The target is small ribosomal subunit protein uS17 from Chloroflexota: MARKRRIGTVLSDINNKTIIVGVDWTQRDPVYGKSKKRITRFSASDINNSAKTGDRVIIEESKPISKTKKWRLIEIVEKSINYNMLDLPEDSD

The starting design is an 88-residue minibinder: GPNFPVDEVNDNNPEEAYRRYSEFLDEIRRYARTNPSLAELRILLRALVQIIQRTDHREALFDRAVDLYLAVRRQIKALRARLAAENQ

Computed backbone of the complex, before any changes:
Amino acid sequence: MARKRRIGTVLSDINNKTIIVGVDWTQRDPVYGKSKKRITRFSASDINNSAKTGDRVIIEESKPISKTKKWRLIEIVEKSINYNMLDLPEDSD
Amino acid sequence: GPNFPVDEVNDNNPEEAYRRYSEFLDEIRRYARTNPSLAELRILLRALVQIIQRTDHREALFDRAVDLYLAVRRQIKALRARLAAENQ
């Protein structure tokens, strides 16, 4: 399997070149019990300081060249409504 | 234009949901190869984001959706660059 990927919401962007990403997922009970929401937090590299708190992002596990596995920002899929970004490209029909 | 009603999938039936998402991914991949417009490619991207958000990251379907999302993003970038060059 290739490098692991996650989608989540940026919870913090206060550290230089680093974001904290909250990944929500549902743990299913195989006995028809309650579905349980889980949140896992990942620290990810954001070299260009591109992501801001509230953004929806995809992070990817770093290549195994280094001995330390780390996550990195690879894509911002949705910008938060709390700020304007000039590079948001959408025209509505 | 293309329409992928991801929000109509019933996630309480996981086998059916998997089938529907897999069909959408196949349809999106085929549509992307027909040289669609920039507007059409953006519709594909929005559908892919919905599928990514509704699938478990531990399932192969999630990785398929992310791979296709990134491929469509590259296709959009290439199309924008070509259109900019033609305007030169």
């Amino acid at each position: 399997m290739a490098r692991k990927r996650r989608i989540g919401t940026v919870l913090s962007d206060i550290n230089n070149k680093t974001i904290i990403v909250g990944v929500d997922w549902t743990q299913r009970d195989p006995v028809y019990g309650k579905s349980k929401k889980r949140i896992t937090r990942f620290s990810a590299s954001d070299i260009n300081n591109s992501a801001k708190t509230g953004d929806r992002v995809i992070i990817e596990e770093s290549k195994p060249i280094s001995k330390t596995k780390k996550w990195r920002l690879i894509e911002i899929v949705e910008k938060s409504i709390n700020y304007n970004m000039l590079d948001l490209p959408e025209d509505s029909d | 234009g293309p329409n992928f009603p991801v929000d109509e999938v019933n996630d309480n039936n996981p086998e059916e949901a998997y089938r529907r998402y897999s069909e959408f991914l196949d349809e999106i991949r085929r549509y992307a190869r027909t040289n669609p417009s920039l507007a059409e490619l953006r519709i594909l991207l929005r559908a892919l984001v919905q599928i990514i958000q509704r699938t478990d990251h531990r399932e192969a379907l999630f990785d398929r959706a992310v791979d296709l999302y990134l491929a469509v993003r590259r296709q959009i970038k290439a199309l924008r660059a070509r259109l900019a060059a033609e305007n030169q």

The site centres on the target's strands, where hydrophobic I7, I58 and V77 lie among charged side chains. The binder covers this patch with I52 from helix 2 and F62, V66 and Y69 from helix 3, while its D67 and R73 form salt bridges with target R5 and E75. The loop between those helices rests on target W25.

All structures and binding outcomes here are computed predictions, with nothing measured. Each mutant is built on and compared with the current lead, initially the starting design.

## I52F

What does I52F do in helix 2?

Prediction: It scores about level with the current lead, which stays. Isoleucine rests against target I7. The phenylalanine mutant cannot be placed reliably, so how its larger ring would fit is unclear.

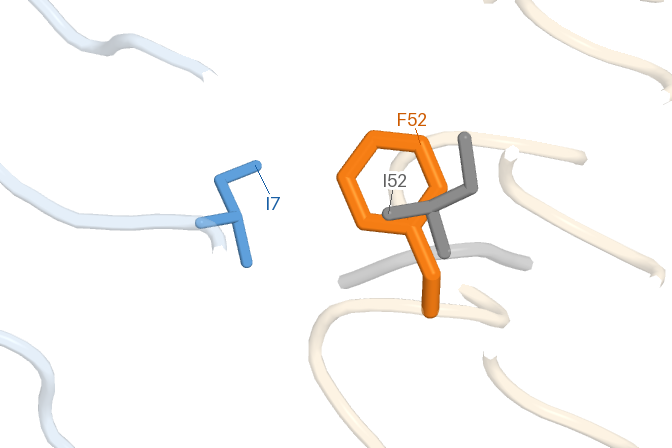
I52F beside target I7, with the old side chain in gray, the new one in orange and the target in blue. Dashes in these pictures mark polar contacts in a single prediction; a bond that most other predictions lack is treated as absent in the text.

## D63Q

How does D63Q fare in helix 3?

Prediction: The mutant scores below the lead. Aspartate only grazes target R5, but its negative charge may suit that neighbour better than neutral glutamine does. The mutant's pose is too uncertain to check this.

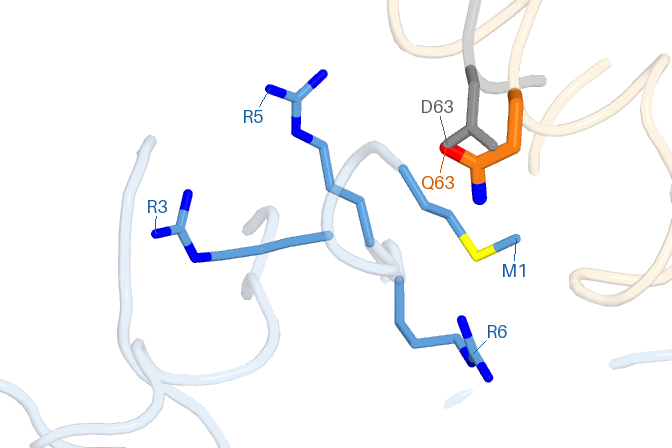
D63Q with target M1, R3, R5 and R6.

## Q53R

What happens with Q53R in helix 2?

Prediction: It scores about the same and is not kept. Glutamine brushes target I7, R56 and E78. Arginine forms a salt bridge with E78 but also approaches positive R56, so attraction and repulsion may cancel.

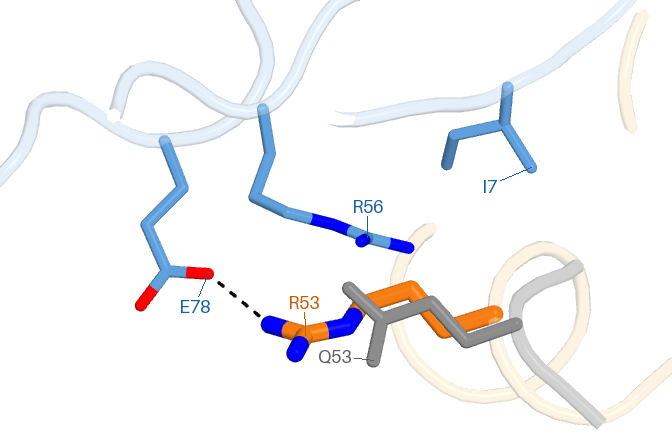
Q53R with target I7, R56 and E78.

## H57G+R58P

How does the loop take H57G+R58P?

Prediction: Together they score below the lead. Both original residues lie against target W25, and histidine also hydrogen-bonds to target R6. Glycine and proline remove those side chains and may reshape the loop, but no reliable pose emerges, and neither mutation can be blamed alone.

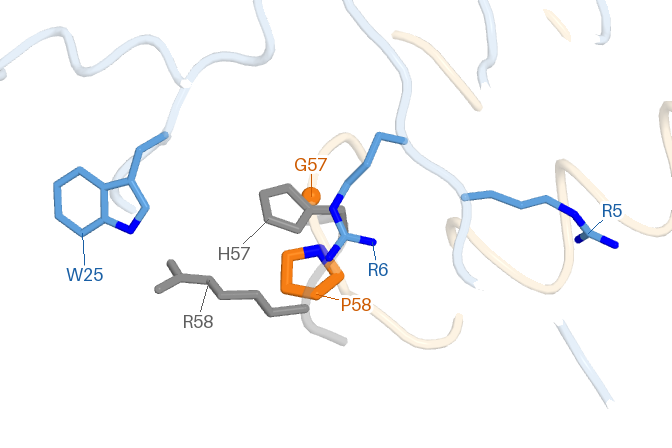
H57G+R58P with target R5, R6 and W25.

## R73A

Where does R73A, in helix 3, land?

Prediction: It scores below the lead. Alanine cannot reproduce arginine's salt bridge with target E75. That loss is a plausible cause, although the mutant's placement is uncertain.

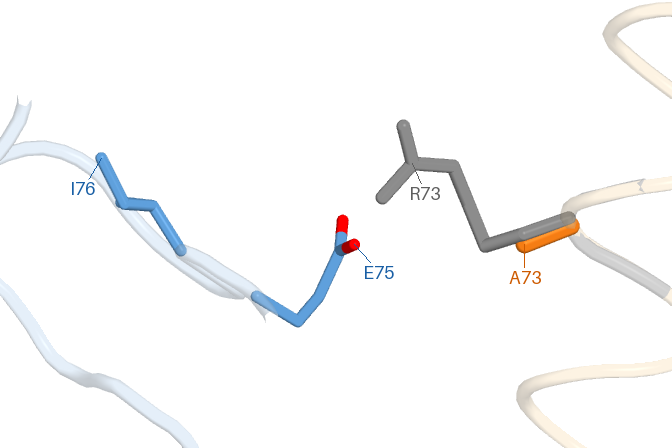
R73A laid onto the earlier design's pose, with target E75 and I76.

## I52M+K77R

What comes of I52M+K77R, in helices 2 and 3?

Prediction: This mutant scores far above the current lead and replaces it. Flexible methionine keeps isoleucine's contact with target I7 and also reaches I58. Arginine forms a salt bridge with target E75, where lysine had no consistent partner.

Elsewhere, binder Q53 and L70 settle against target R56 and E75 respectively, and binder D63 pairs with target R5. Fuller hydrophobic packing and charge pairing may both contribute, but the mutations' effects cannot be separated.

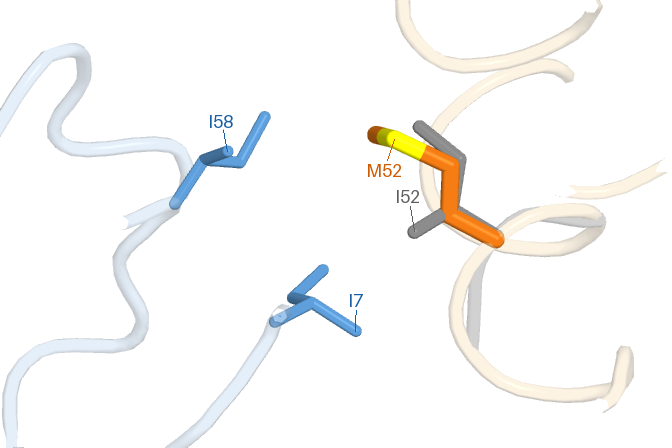
I52M with target I7 and I58.

## H57E

What does H57E do in the new lead's loop?

Prediction: The mutant scores below the lead. Glutamate stays against target R6, trading histidine's hydrogen bond for a salt bridge. That looks favorable, so the contacts do not explain the drop.

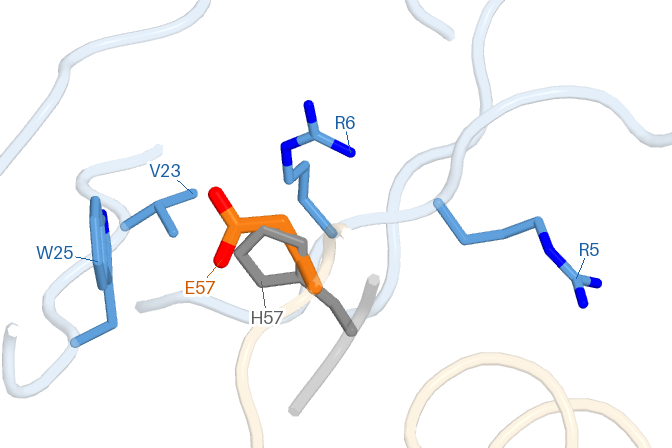
H57E with target R5, R6, V23 and W25.

## R77Y

How does R77Y compare in helix 3?

Prediction: Tyrosine scores below arginine. The salt bridge to target E75 disappears, the ring finds no lasting contact, and binder V49 leaves target V77. A long, positive side chain seems better suited to this acidic neighbourhood.

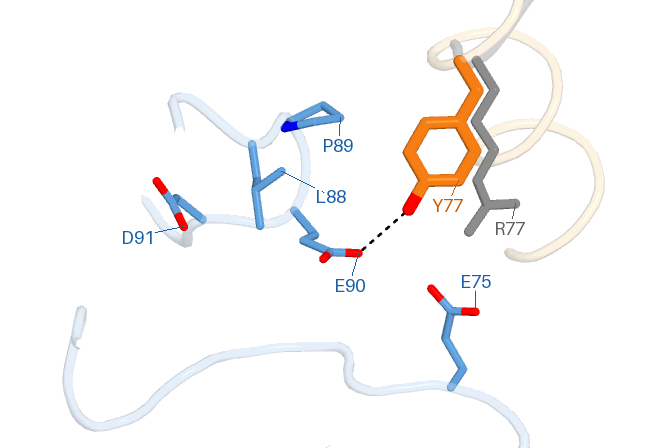
R77Y with target E75, L88, P89, E90 and D91.

## D56Q

What is the effect of D56Q in the loop?

Prediction: It scores above the lead and is carried forward. Aspartate had no regular partner, whereas glutamine nestles against target I7 and W25 and hydrogen-bonds to the I7 backbone. Its extra length and its amide, which can donate hydrogen bonds, probably suit this strand.

The pose also shifts. Binder R73 gains a hydrogen bond to the target's I76 backbone, while binder H57 leaves target R6 and binder V49 leaves target V77.

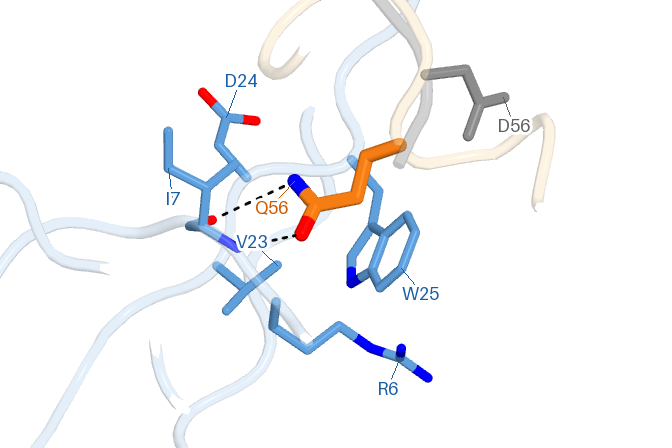
D56Q with target R6, I7, V23, D24 and W25.

## N35G+Q56E

How do the loop mutations N35G+Q56E fare?

Prediction: The pair scores far below the lead. Binder position 35 has no stable target contact before or after. At 56, glutamate still touches target I7 but loses the backbone hydrogen bond and the packing against target W25. Losing the amide is a likely cause, though glycine could also loosen the binder.

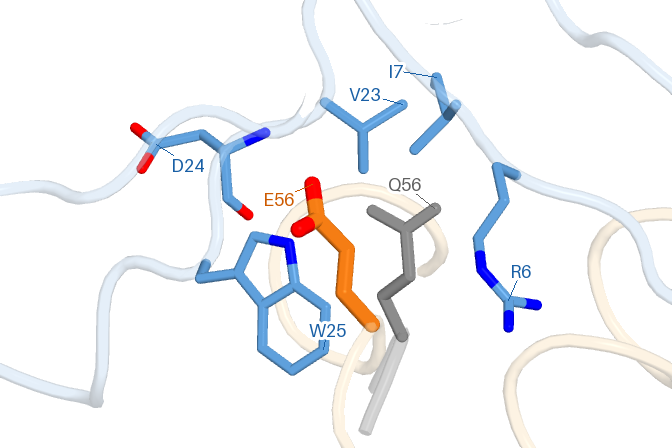
Q56E with target R6, I7, V23, D24 and W25.

## H57E alongside Q56

What does H57E do now that the binder carries Q56?

Prediction: It scores roughly even with the lead, which stays. Histidine now only skims target W25 and Q27. Glutamate lies against target W25 and T26 and hydrogen-bonds to the T26 backbone, yet these contacts bring no clear predicted gain.

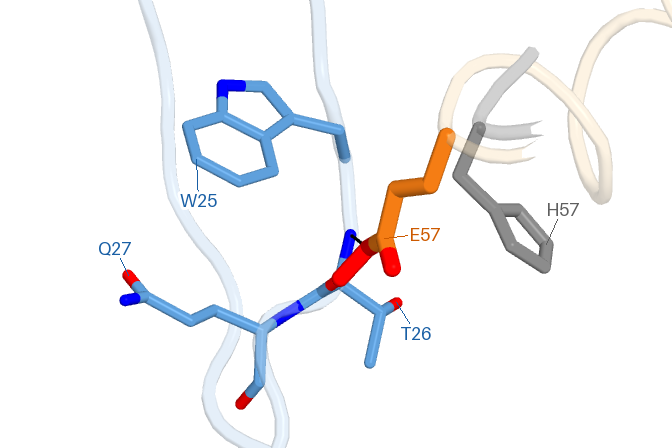
H57E with target W25, T26 and Q27.

## A39L

What follows from A39L in helix 2?

Prediction: The score hardly moves, and alanine stays. Binder V49 regains target V77, but neither alanine nor leucine engages the target consistently, which may be why the added bulk matters little.

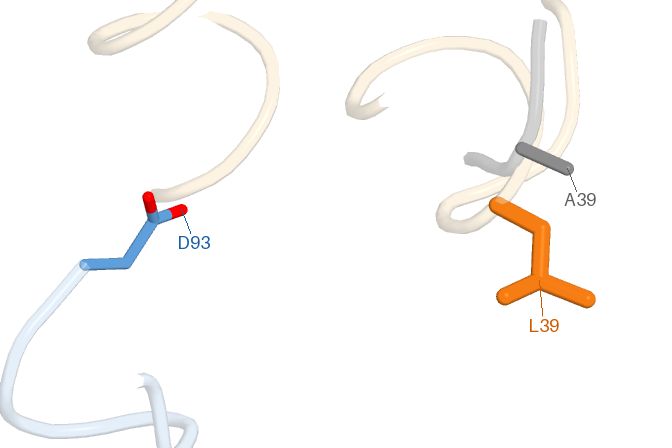
A39L with target D93.

## I76H

How does helix 3 respond to I76H?

Prediction: The mutant scores above the current lead and takes its place. Isoleucine made no sustained contact, while histidine sits against target L88 and E90 and hydrogen-bonds to E90. A polar ring plausibly suits this partly hydrophobic, partly acidic surface.

Binder R42 also gains a salt bridge to target D91, binder R80 hydrogen-bonds to the target's E90 backbone, and binder V49 meets target V77.

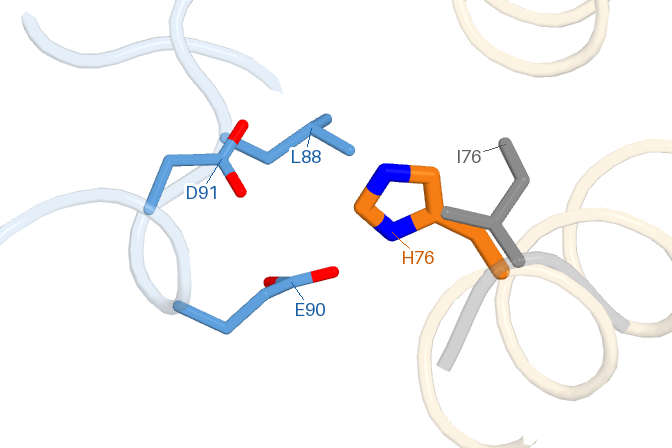
I76H with target L88, E90 and D91.

## R73W

What happens with R73W in helix 3?

Prediction: Tryptophan scores far below the lead. Arginine forms salt bridges with target E75 and E90, touches L88 and hydrogen-bonds to the I76 backbone. Tryptophan only packs against and hydrogen-bonds to E75. Binder H76 also loses its packing on target L88 and its hydrogen bond to E90. The bulky, neutral ring appears unable to support this network.

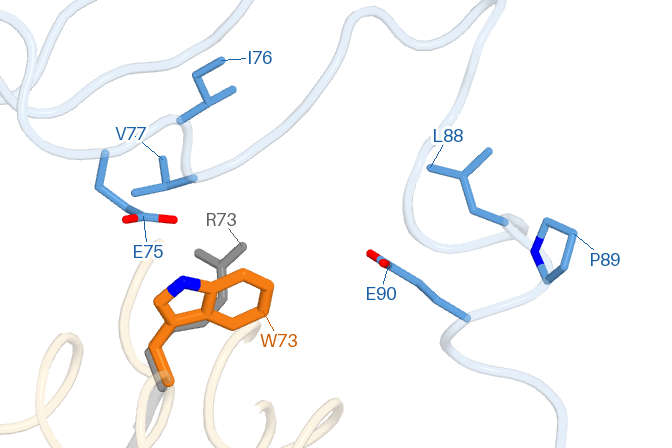
R73W with target E75, I76, L88 and E90.

## H57E alongside Q56 and H76

Where does H57E land once the binder also carries H76?

Prediction: It scores about level and is set aside. Glutamate rests on target W25, which histidine only brushes, and binder N12 gains a hydrogen bond to target R28. Position 57 seems more tolerant since the shift took it off target R6.

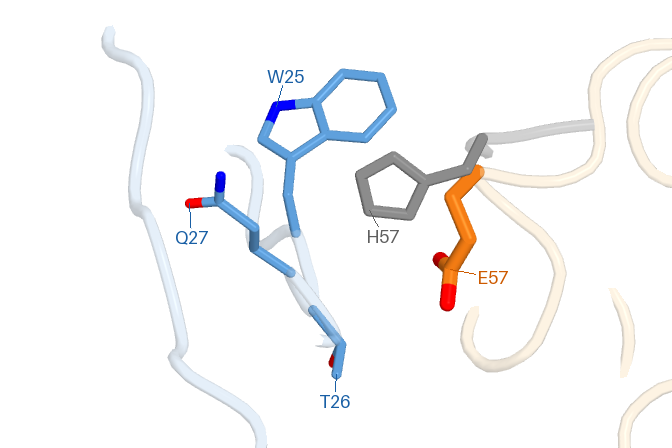
H57E with target W25, T26 and Q27.

## N12V+L70M

What about N12V+L70M, in a loop and helix 3?

Prediction: The pair scores on a par with the lead, which stays. Asparagine grazed target R28, whereas valine meets target P30 and V31. Methionine lies against target E75 just as leucine did. The added hydrophobic contact brings no evident net benefit in this pairing.

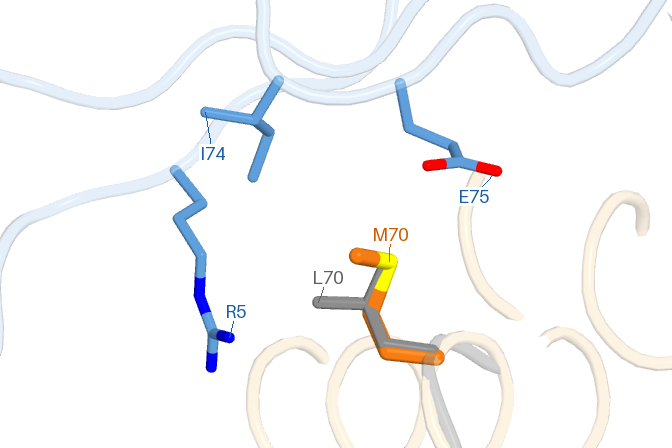
L70M with target R5, I74 and E75.

## What the target wants

The best design carries I52M+D56Q+I76H+K77R and scores far above the start, with a confidently predicted interface: GPNFPVDEVNDNNPEEAYRRYSEFLDEIRRYARTNPSLAELRILLRALVQIMQRTQHREALFDRAVDLYLAVRRQHRALRARLAAENQ

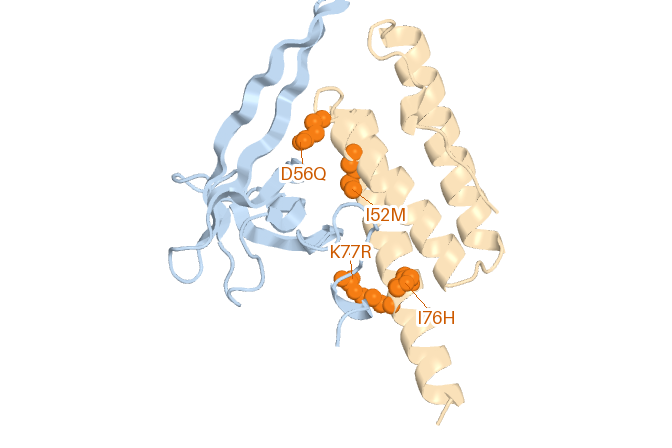
The whole final complex, with the target in pale blue, the binder in pale orange and side chains that differ from the start as orange spheres.

The predictions favor a hydrophobic centre over target I7, I58 and V77, supplied by binder V49, M52, F62 and Y69, although methionine's contribution was never isolated. Around it they favor matched charges: binder D63 and D67 facing target R5, and binder R73 and R77 facing target E75. At the edges they prefer side chains that both pack and hydrogen-bond, with binder Q56 at target I7 and W25, and binder H76 at target L88 and E90.

They argue against neutral replacements at binder positions 63, 73 and 77, an acid at 56, and the glycine and proline pair at 57 and 58. Extra contacts alone do not ensure better predicted binding, and the same mutation can score differently once the pose shifts.